Binder design against a Thermoplasmata lipoate--protein ligase

The target was lipoate--protein ligase from Thermoplasmata, possibly a single domain of it.

Target sequence: MKVKNGILRGSLKVKGGKLIKCMIKLKEGKIKEIKISGDFFMHPEEKIEGLEKALKGVEFEKESIEEKLNEILRDVELVGIDKEDFINVIFSASPVNSNFS

Starting minibinder: GVESEVKRIVNRFLSRNPKENGYEFDKDSSPPSDDDIKKLAKIIIRMVKSKEDEKKLEKLAIKEIKEFFKSLQ

A model of the two together, with the target as the first chain:
């Protein structure tokens, strides 16, 4: 089932117990807004905002997002997480109103 | 001096990274490990304009990074 509209949230614990989280607003299958945060540091530090801006308008589809992430993260240094953790947290995201016990 | 410059750069860098969901905002967050702190120090010393020995700069940066996180909790 593919979500086309709404707010998704993802949260992962990765290597070493590090937390990575995202919030994604979708409109018509495209990213309207995305925020990524967690137990990591990025250099240059402004690249996280650049990444979030560059993902706006991208289809919420793995290949499209992976291509953009690879481009943006090419010259970025990360501490705490790996580049693959960005794709993993995005595709772990699920609708905010989902109930599951 | 060099120590105060290292402190300034550490504080600026760590204050601007994505800490909104970091240690102080989320109960599930983990503090940086010793290995993380060493990696951060190596990044930070490249921002310091100094002729000081790289190992001395790294030790200063590690000290300031630890103080930054100690001051949070």
């Amino acid at each position: 089932m593919k979500v086309k509209n709404g707010i998704l949230r993802g949260s992962l614990k990765v290597k070493g117990g590090k937390l990575i989280k995202c919030m994604i607003k979708l409109k018509e299958g495209k990213i309207k807004e995305i925020k990524i945060s967690g137990d990591f540091f990025m250099h240059p530090e402004e690249k996280i905002e650049g990444l979030e801006k560059a993902l706006k308008g991208v289809e919420f589809e793995k290949e499209s997002i992976e291509e953009k992430l690879n481009e943006i993260l090419r010259d970025v240094e990360l501490v705490g997480i790996d580049k693959e953790d960005f794709i993993n947290v995005i595709f772990s995201a699920s609708p905010v109103n989902s109930n599951f016990s | 001096g060099v120590e105060s410059e290292v402190k300034r750069i550490v504080n600026r860098f760590l204050s601007r990274n994505p800490k909104e969901n970091g240690y102080e905002f989320d109960k599930d967050s983990s503090p940086p490990s010793d290995d993380d702190i060493k990696k951060l120090a190596k990044i930070i010393i490249r921002m310091v304009k100094s002729k000081e020995d790289e190992k001395k700069l790294e030790k200063l940066a590690i000290k300031e990074i630890k103080e930054f996180f100690k001051s949070l909790q």

All structures and effects described here were computed, and none was confirmed by experiment.

Trial 1 made the change P31->K in a binder loop, where the proline had only grazed target K18. This rendered the binder less potent in the prediction. K31 found no stable partner, and binder D28 lost its backbone hydrogen bond to target K13. The proline may have held the loop in shape, and lysine also added positive charge near target lysines.

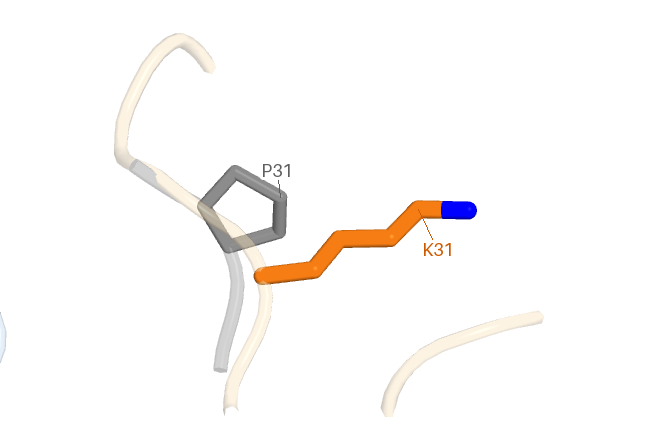
P31->K, with no target residue near enough to draw; close-ups show old side chains gray, new ones orange and target residues blue. In every panel, a dashed line is a polar contact in that particular model; the description keeps to bonds found in a majority of the models.

Trial 2 combined D28->Y and L40->W. The D28 backbone had bonded to target K13, and L40 in helix 2 had rested against target F41 and V79. Of the two designs, the parent was predicted to bind far better. The variant could not be placed reliably. Tryptophan may have been too bulky for this hydrophobic patch, though the tyrosine could share the blame.

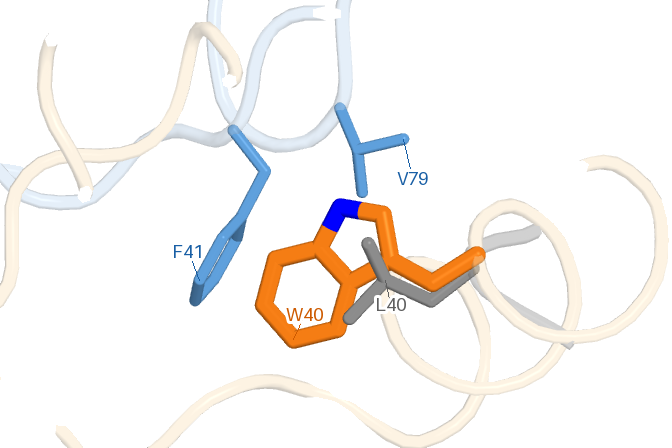
L40->W, laid onto the parent's pose, with target F41 and V79.

Trial 3 paired F13->L with D26->E. F13 in helix 1 had lain against target H43 and E45, while loop residue D26 touched target L19 and formed a salt bridge with K21. The modelled variant seemed to bind less strongly than the parent. Its position on the target was uncertain, so contacts could not explain the loss.

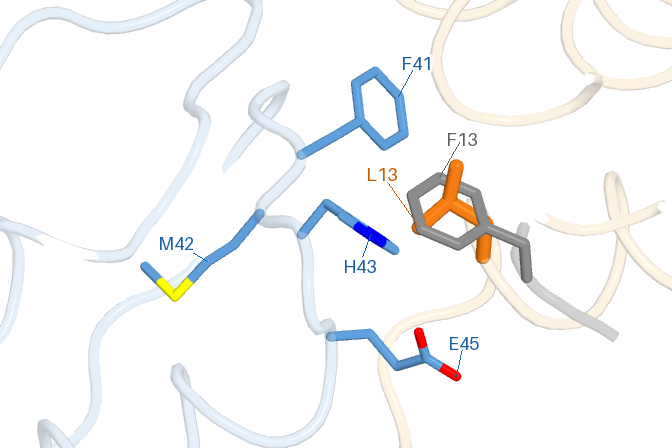
F13->L with target F41, M42, H43 and E45.

Trial 4 tested R12->Y and R46->K. R12 had no lasting contact, and R46 in helix 2 had a salt bridge to target E77. The computed result was weaker binding. K46 kept the bridge, Y12 hydrogen-bonded to target E45, and binder F13 reached target F41, but the bond from binder D28 to target K13 disappeared. That loss may have outweighed the gains.

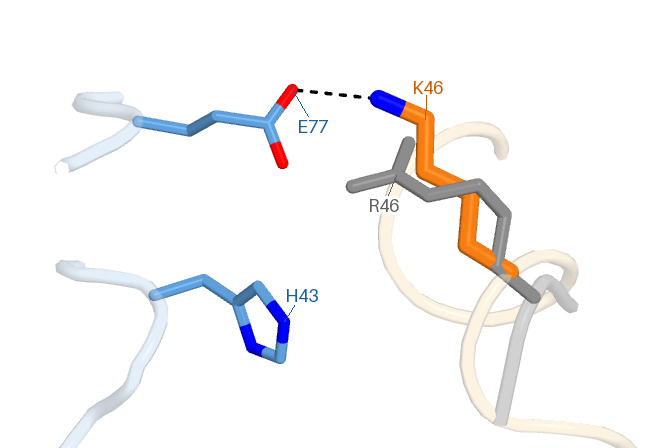
R46->K with target H43 and E77.

Trial 5 made E20->R in helix 1, where the glutamate had no regular partner. The change was predicted to render the binder more potent, and the variant became the parent. R20 made no stable contact either. A plausible reason was electrostatic, since a positive charge should suit the nearby acidic target helix bearing E45, E46 and E49.

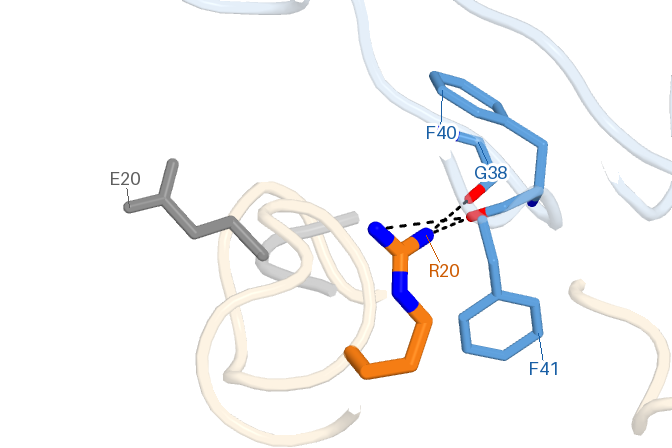
E20->R, with the old binder laid onto the new pose, and target G38, F40 and F41.

Trial 6 brought together L14->I, R16->E and N17->Y in helix 1. L14 and N17 had touched target F41, N17 had also hydrogen-bonded to the target M42 backbone, and R16 had leaned on target E45. The better predicted binder was the parent. I14 kept its contact, E16 had none, and Y17 moved to target E45. The binder shifted, bringing its F25 onto target D39 and F41 but breaking the contacts of its D26 and D28. Charge repulsion at position 16 and the lost bond at 17 were both plausible causes.

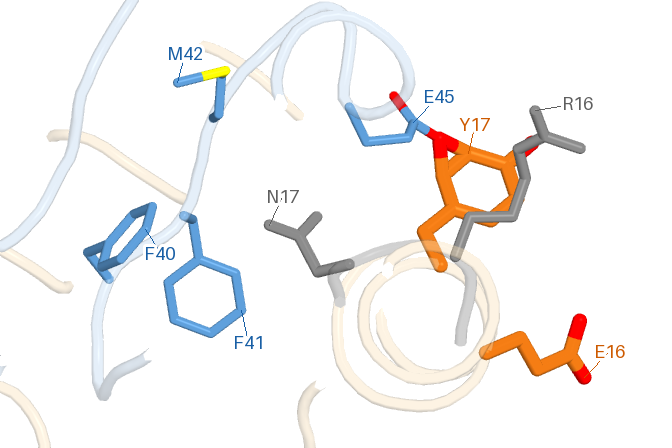
N17->Y and R16->E with target F40, F41, M42 and E45.

Trial 7 made K39->E in helix 2, where the lysine had touched target V79. In the model, the variant seemed to bind about as strongly as the parent, which was retained. E39 still touched target V79, suggesting that this contact depended on the side chain's carbon stem more than its charge.

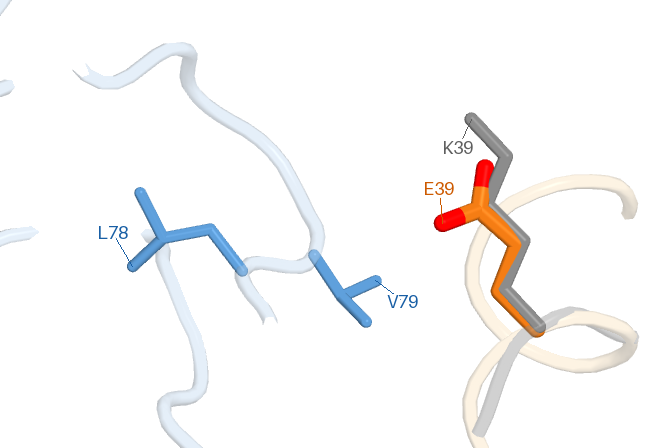
K39->E with target L78 and V79.

Trial 8 joined E24->F, at a loop position without a regular partner, to K39->Y, again beside target V79. Computed binding was essentially unaltered, and the parent stayed. F24 found no partner. Y39 kept the contact and added a hydrogen bond to target E77, but binder N17 lost its hold on target F41 and M42, perhaps cancelling the gain.

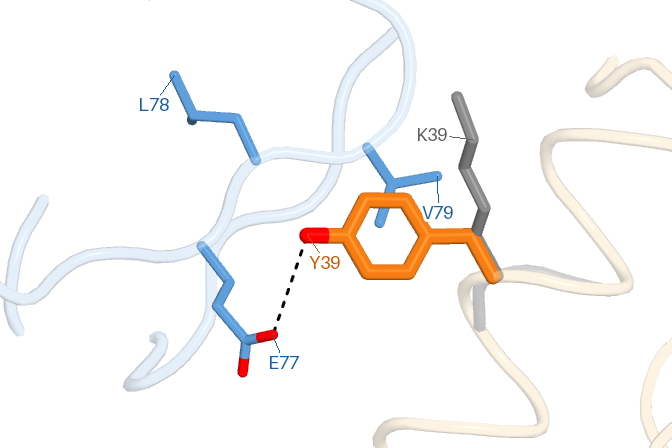
K39->Y with target E77, L78 and V79.

Trial 9 combined F13->M, S30->T and L40->I. F13 had touched target H43 and E45, loop residue S30 had hydrogen-bonded to target G17 and D39, and L40 had covered target F41 and V79. Together they rendered the binder more potent in the prediction, and all were carried forward. T30 kept both bonds and added contact with target K18, plausibly through its extra methyl group. I40 kept the leucine's partners, M13 kept only target H43, and binder I43 gained contact with target F41 as binder F69 lost it. No single change could be credited.

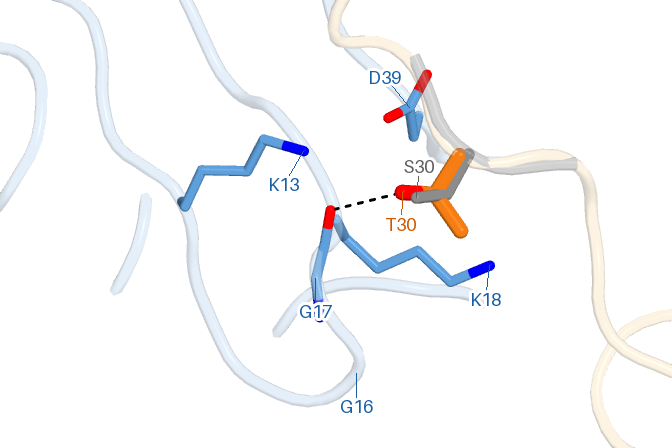
S30->T with target K13, G16, G17, K18 and D39.

Trial 10 tested N17->Q, P32->Q and I43->V. N17 had engaged target F41 and M42, P32 had brushed target K18, and I43 had sat against target F41, H43 and E77. Of the two designs, the parent was the better predicted binder. Q17 and V43 preserved their contacts. Q32 hydrogen-bonded to target K18, but binder T30 and P31 lost their contacts with that lysine, so removing the proline may have disturbed the loop.

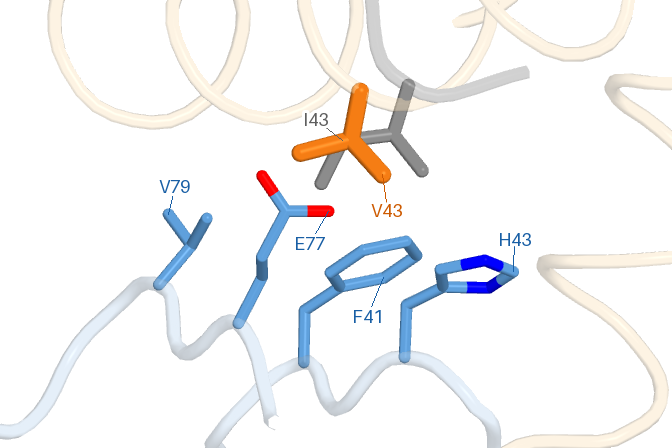
I43->V with target F41, H43, E77 and V79.

Trial 11 made S29->Y, replacing a loop serine that had hydrogen-bonded to target D39. The variant seemed, by prediction, to bind less strongly than the parent. Y29 lay against the aspartate without bonding to it. The carboxylate was probably better served by a short hydroxyl side chain than by a ring.

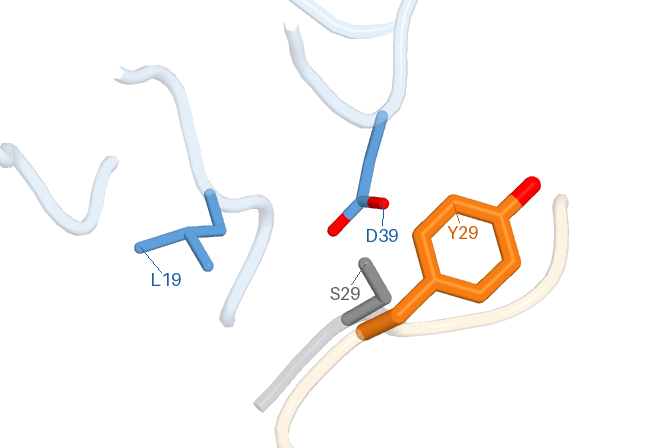
S29->Y with target L19 and D39.

Trial 12 paired R16->E with I40->G. R16 had touched target E45, and I40 target F41 and V79. The computation gave much weaker binding. No dependable bound arrangement emerged. Glycine presumably emptied the hydrophobic contact and loosened helix 2, while glutamate put like charges together.

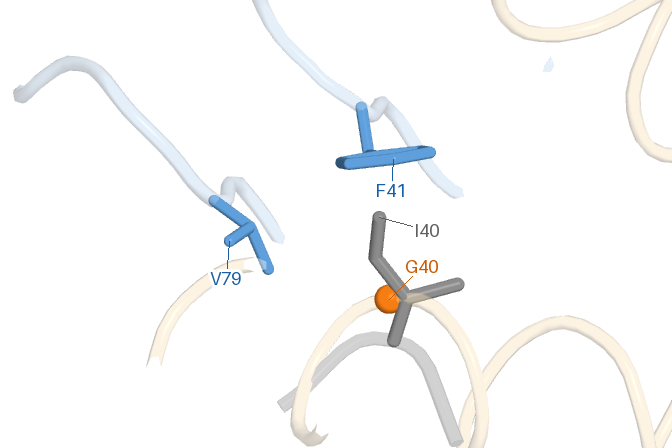
I40->G with target F41 and V79.

Trial 13 combined T30->I and I40->V. T30 had engaged target G17, K18 and D39, and I40 target F41 and V79. The pair was predicted to render the binder less potent. V40 kept its partners, but I30 had none and the binder shifted. Binder R20 and Y23 found new contacts, while its bonds to target K13 and K21 and its contact from M13 to target H43 were lost. Without the threonine hydroxyl, the loop had probably lost an anchor.

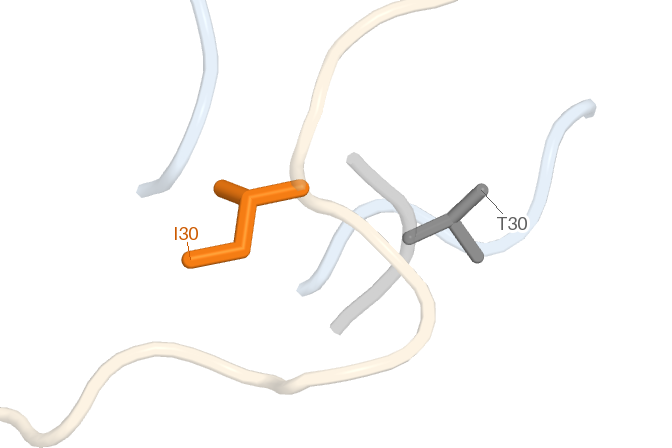
T30->I, with the old binder laid onto the new pose and no target residue near enough to draw.

Trial 14 tested N17->D and S33->A. N17 had touched target F41 and bonded to the M42 backbone, and S33 had skimmed target K18. The better predicted binder, by a wide margin, was the parent. Neither new residue held a contact, and the binder shifted, losing bonds to target K13, K21 and D39. Aspartate lacks the amide hydrogen-bond donor of asparagine and adds a charge, which may explain the loss.

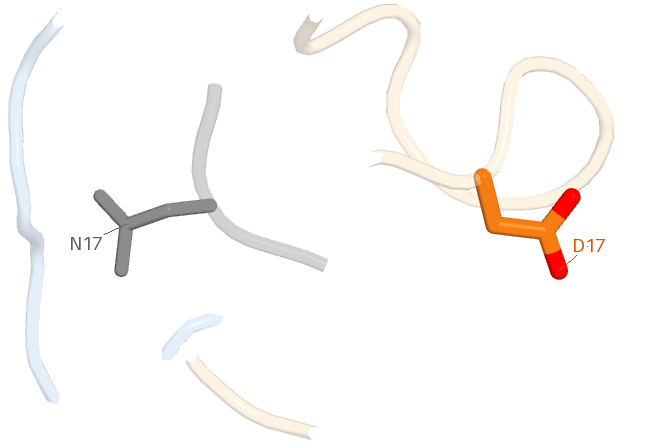
N17->D, with the old binder laid onto the new pose and no target residue near enough to draw.

Trial 15 paired P18->V with E24->L. P18 in helix 1 had nestled against target F40, M42 and I48, whereas E24 had no stable contact. The modelled variant seemed to bind more strongly than the parent and replaced it. V18 gave up the proline's contacts and L24 only brushed target D39, but binder N21 gained a backbone-to-backbone hydrogen bond with target G38 and contact with F40. Removing the proline may have let this segment settle, and losing an acid near target D39 may also have helped.

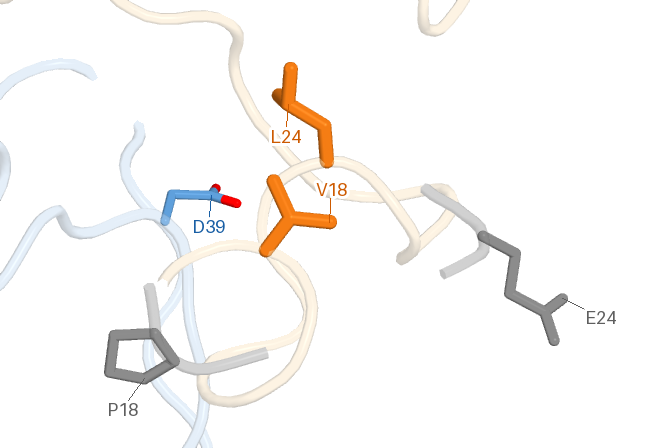
P18->V and E24->L, with the old binder laid onto the new pose, and target D39.

Trial 16 joined R16->N and G22->A. R16 had rested on target E45, and loop residue G22 had no regular partner. Computed binding was tighter, and both changes were kept. N16 still touched target E45, A22 lightly met target S37 and G38, and binder R20 and Y23 gained contacts with target E45 and F41, respectively. Alanine may have steadied the loop, and the shorter asparagine may have made room for R20.

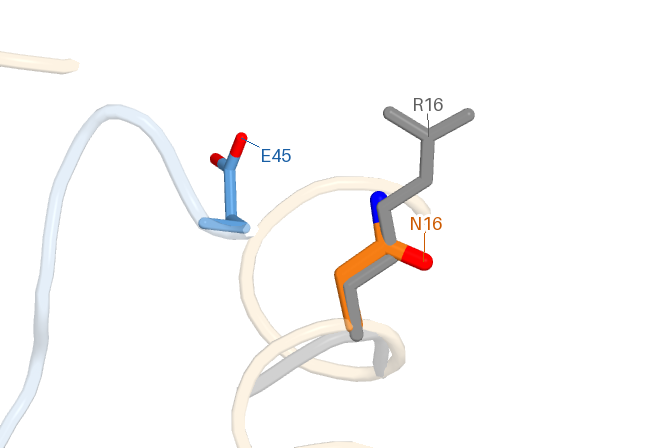
R16->N with target E45.

Trial 17 combined N17->L and K39->V. N17 had engaged target F41 and the M42 backbone, and K39 had touched target V79. The changes rendered the binder far less potent in the prediction. V39 kept its contact. L17 touched target F41 and E45 but could not supply the hydrogen bond, binder N21 lost its bonds to target G38 and F40, and binder R20 left target E45. Since position 39 had tolerated other residues, leucine was the likelier cause.

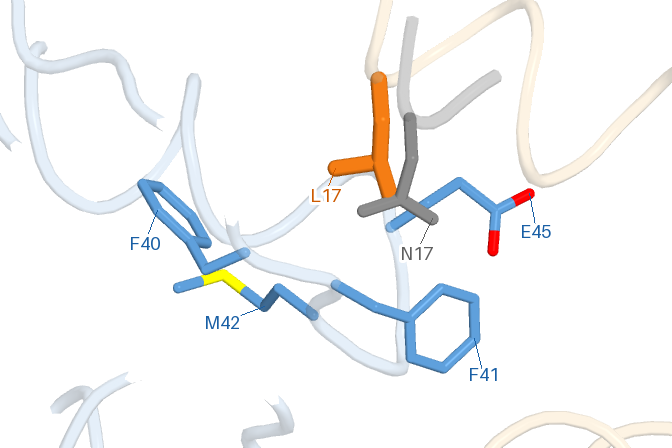
N17->L with target F40, F41, M42 and E45.

The best design came from trial 16 and was predicted to bind far better than the start, with a confidently modelled interface. It carried F13->M, R16->N, P18->V, E20->R, G22->A, E24->L, S30->T and L40->I.

Final sequence: GVESEVKRIVNRMLSNNVKRNAYLFDKDSTPPSDDDIKKIAKIIIRMVKSKEDEKKLEKLAIKEIKEFFKSLQ

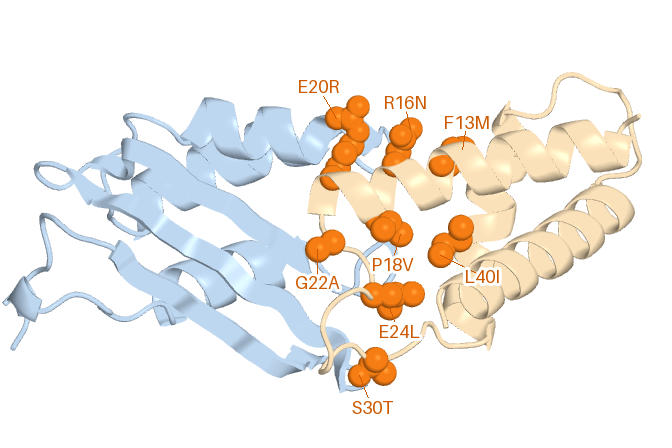
The final complex, with the target pale blue, the binder pale orange and the changed side chains as orange spheres.

The predictions favored covering target F41 with binder M13, L14, Y23, I40 and I43, with I40 also reaching target V79. Position 40 appeared to need a medium-sized aliphatic side chain, although tryptophan, glycine and valine were each tried only alongside another change. Binder position 39 tolerated varied side chains.

Around that patch, the predictions favored well-placed polar groups. Binder N17 bonded to the target M42 backbone, and every variant replacing it fared worse, even with glutamine, though none isolated the change. Binder N21 held the target backbone at G38 and F40, and the small hydroxyl residues S29 and T30 held target D39 and G17. Binder D26 and D36 paired with target K21 and K18, and binder R20 and R46 with target E49 and E77. The modelled results argued against acids at binder positions 16, 17 and 20, against losing the prolines at 31 and 32, and against trading hydrogen bonds at 17, 29 or 30 for hydrophobic bulk.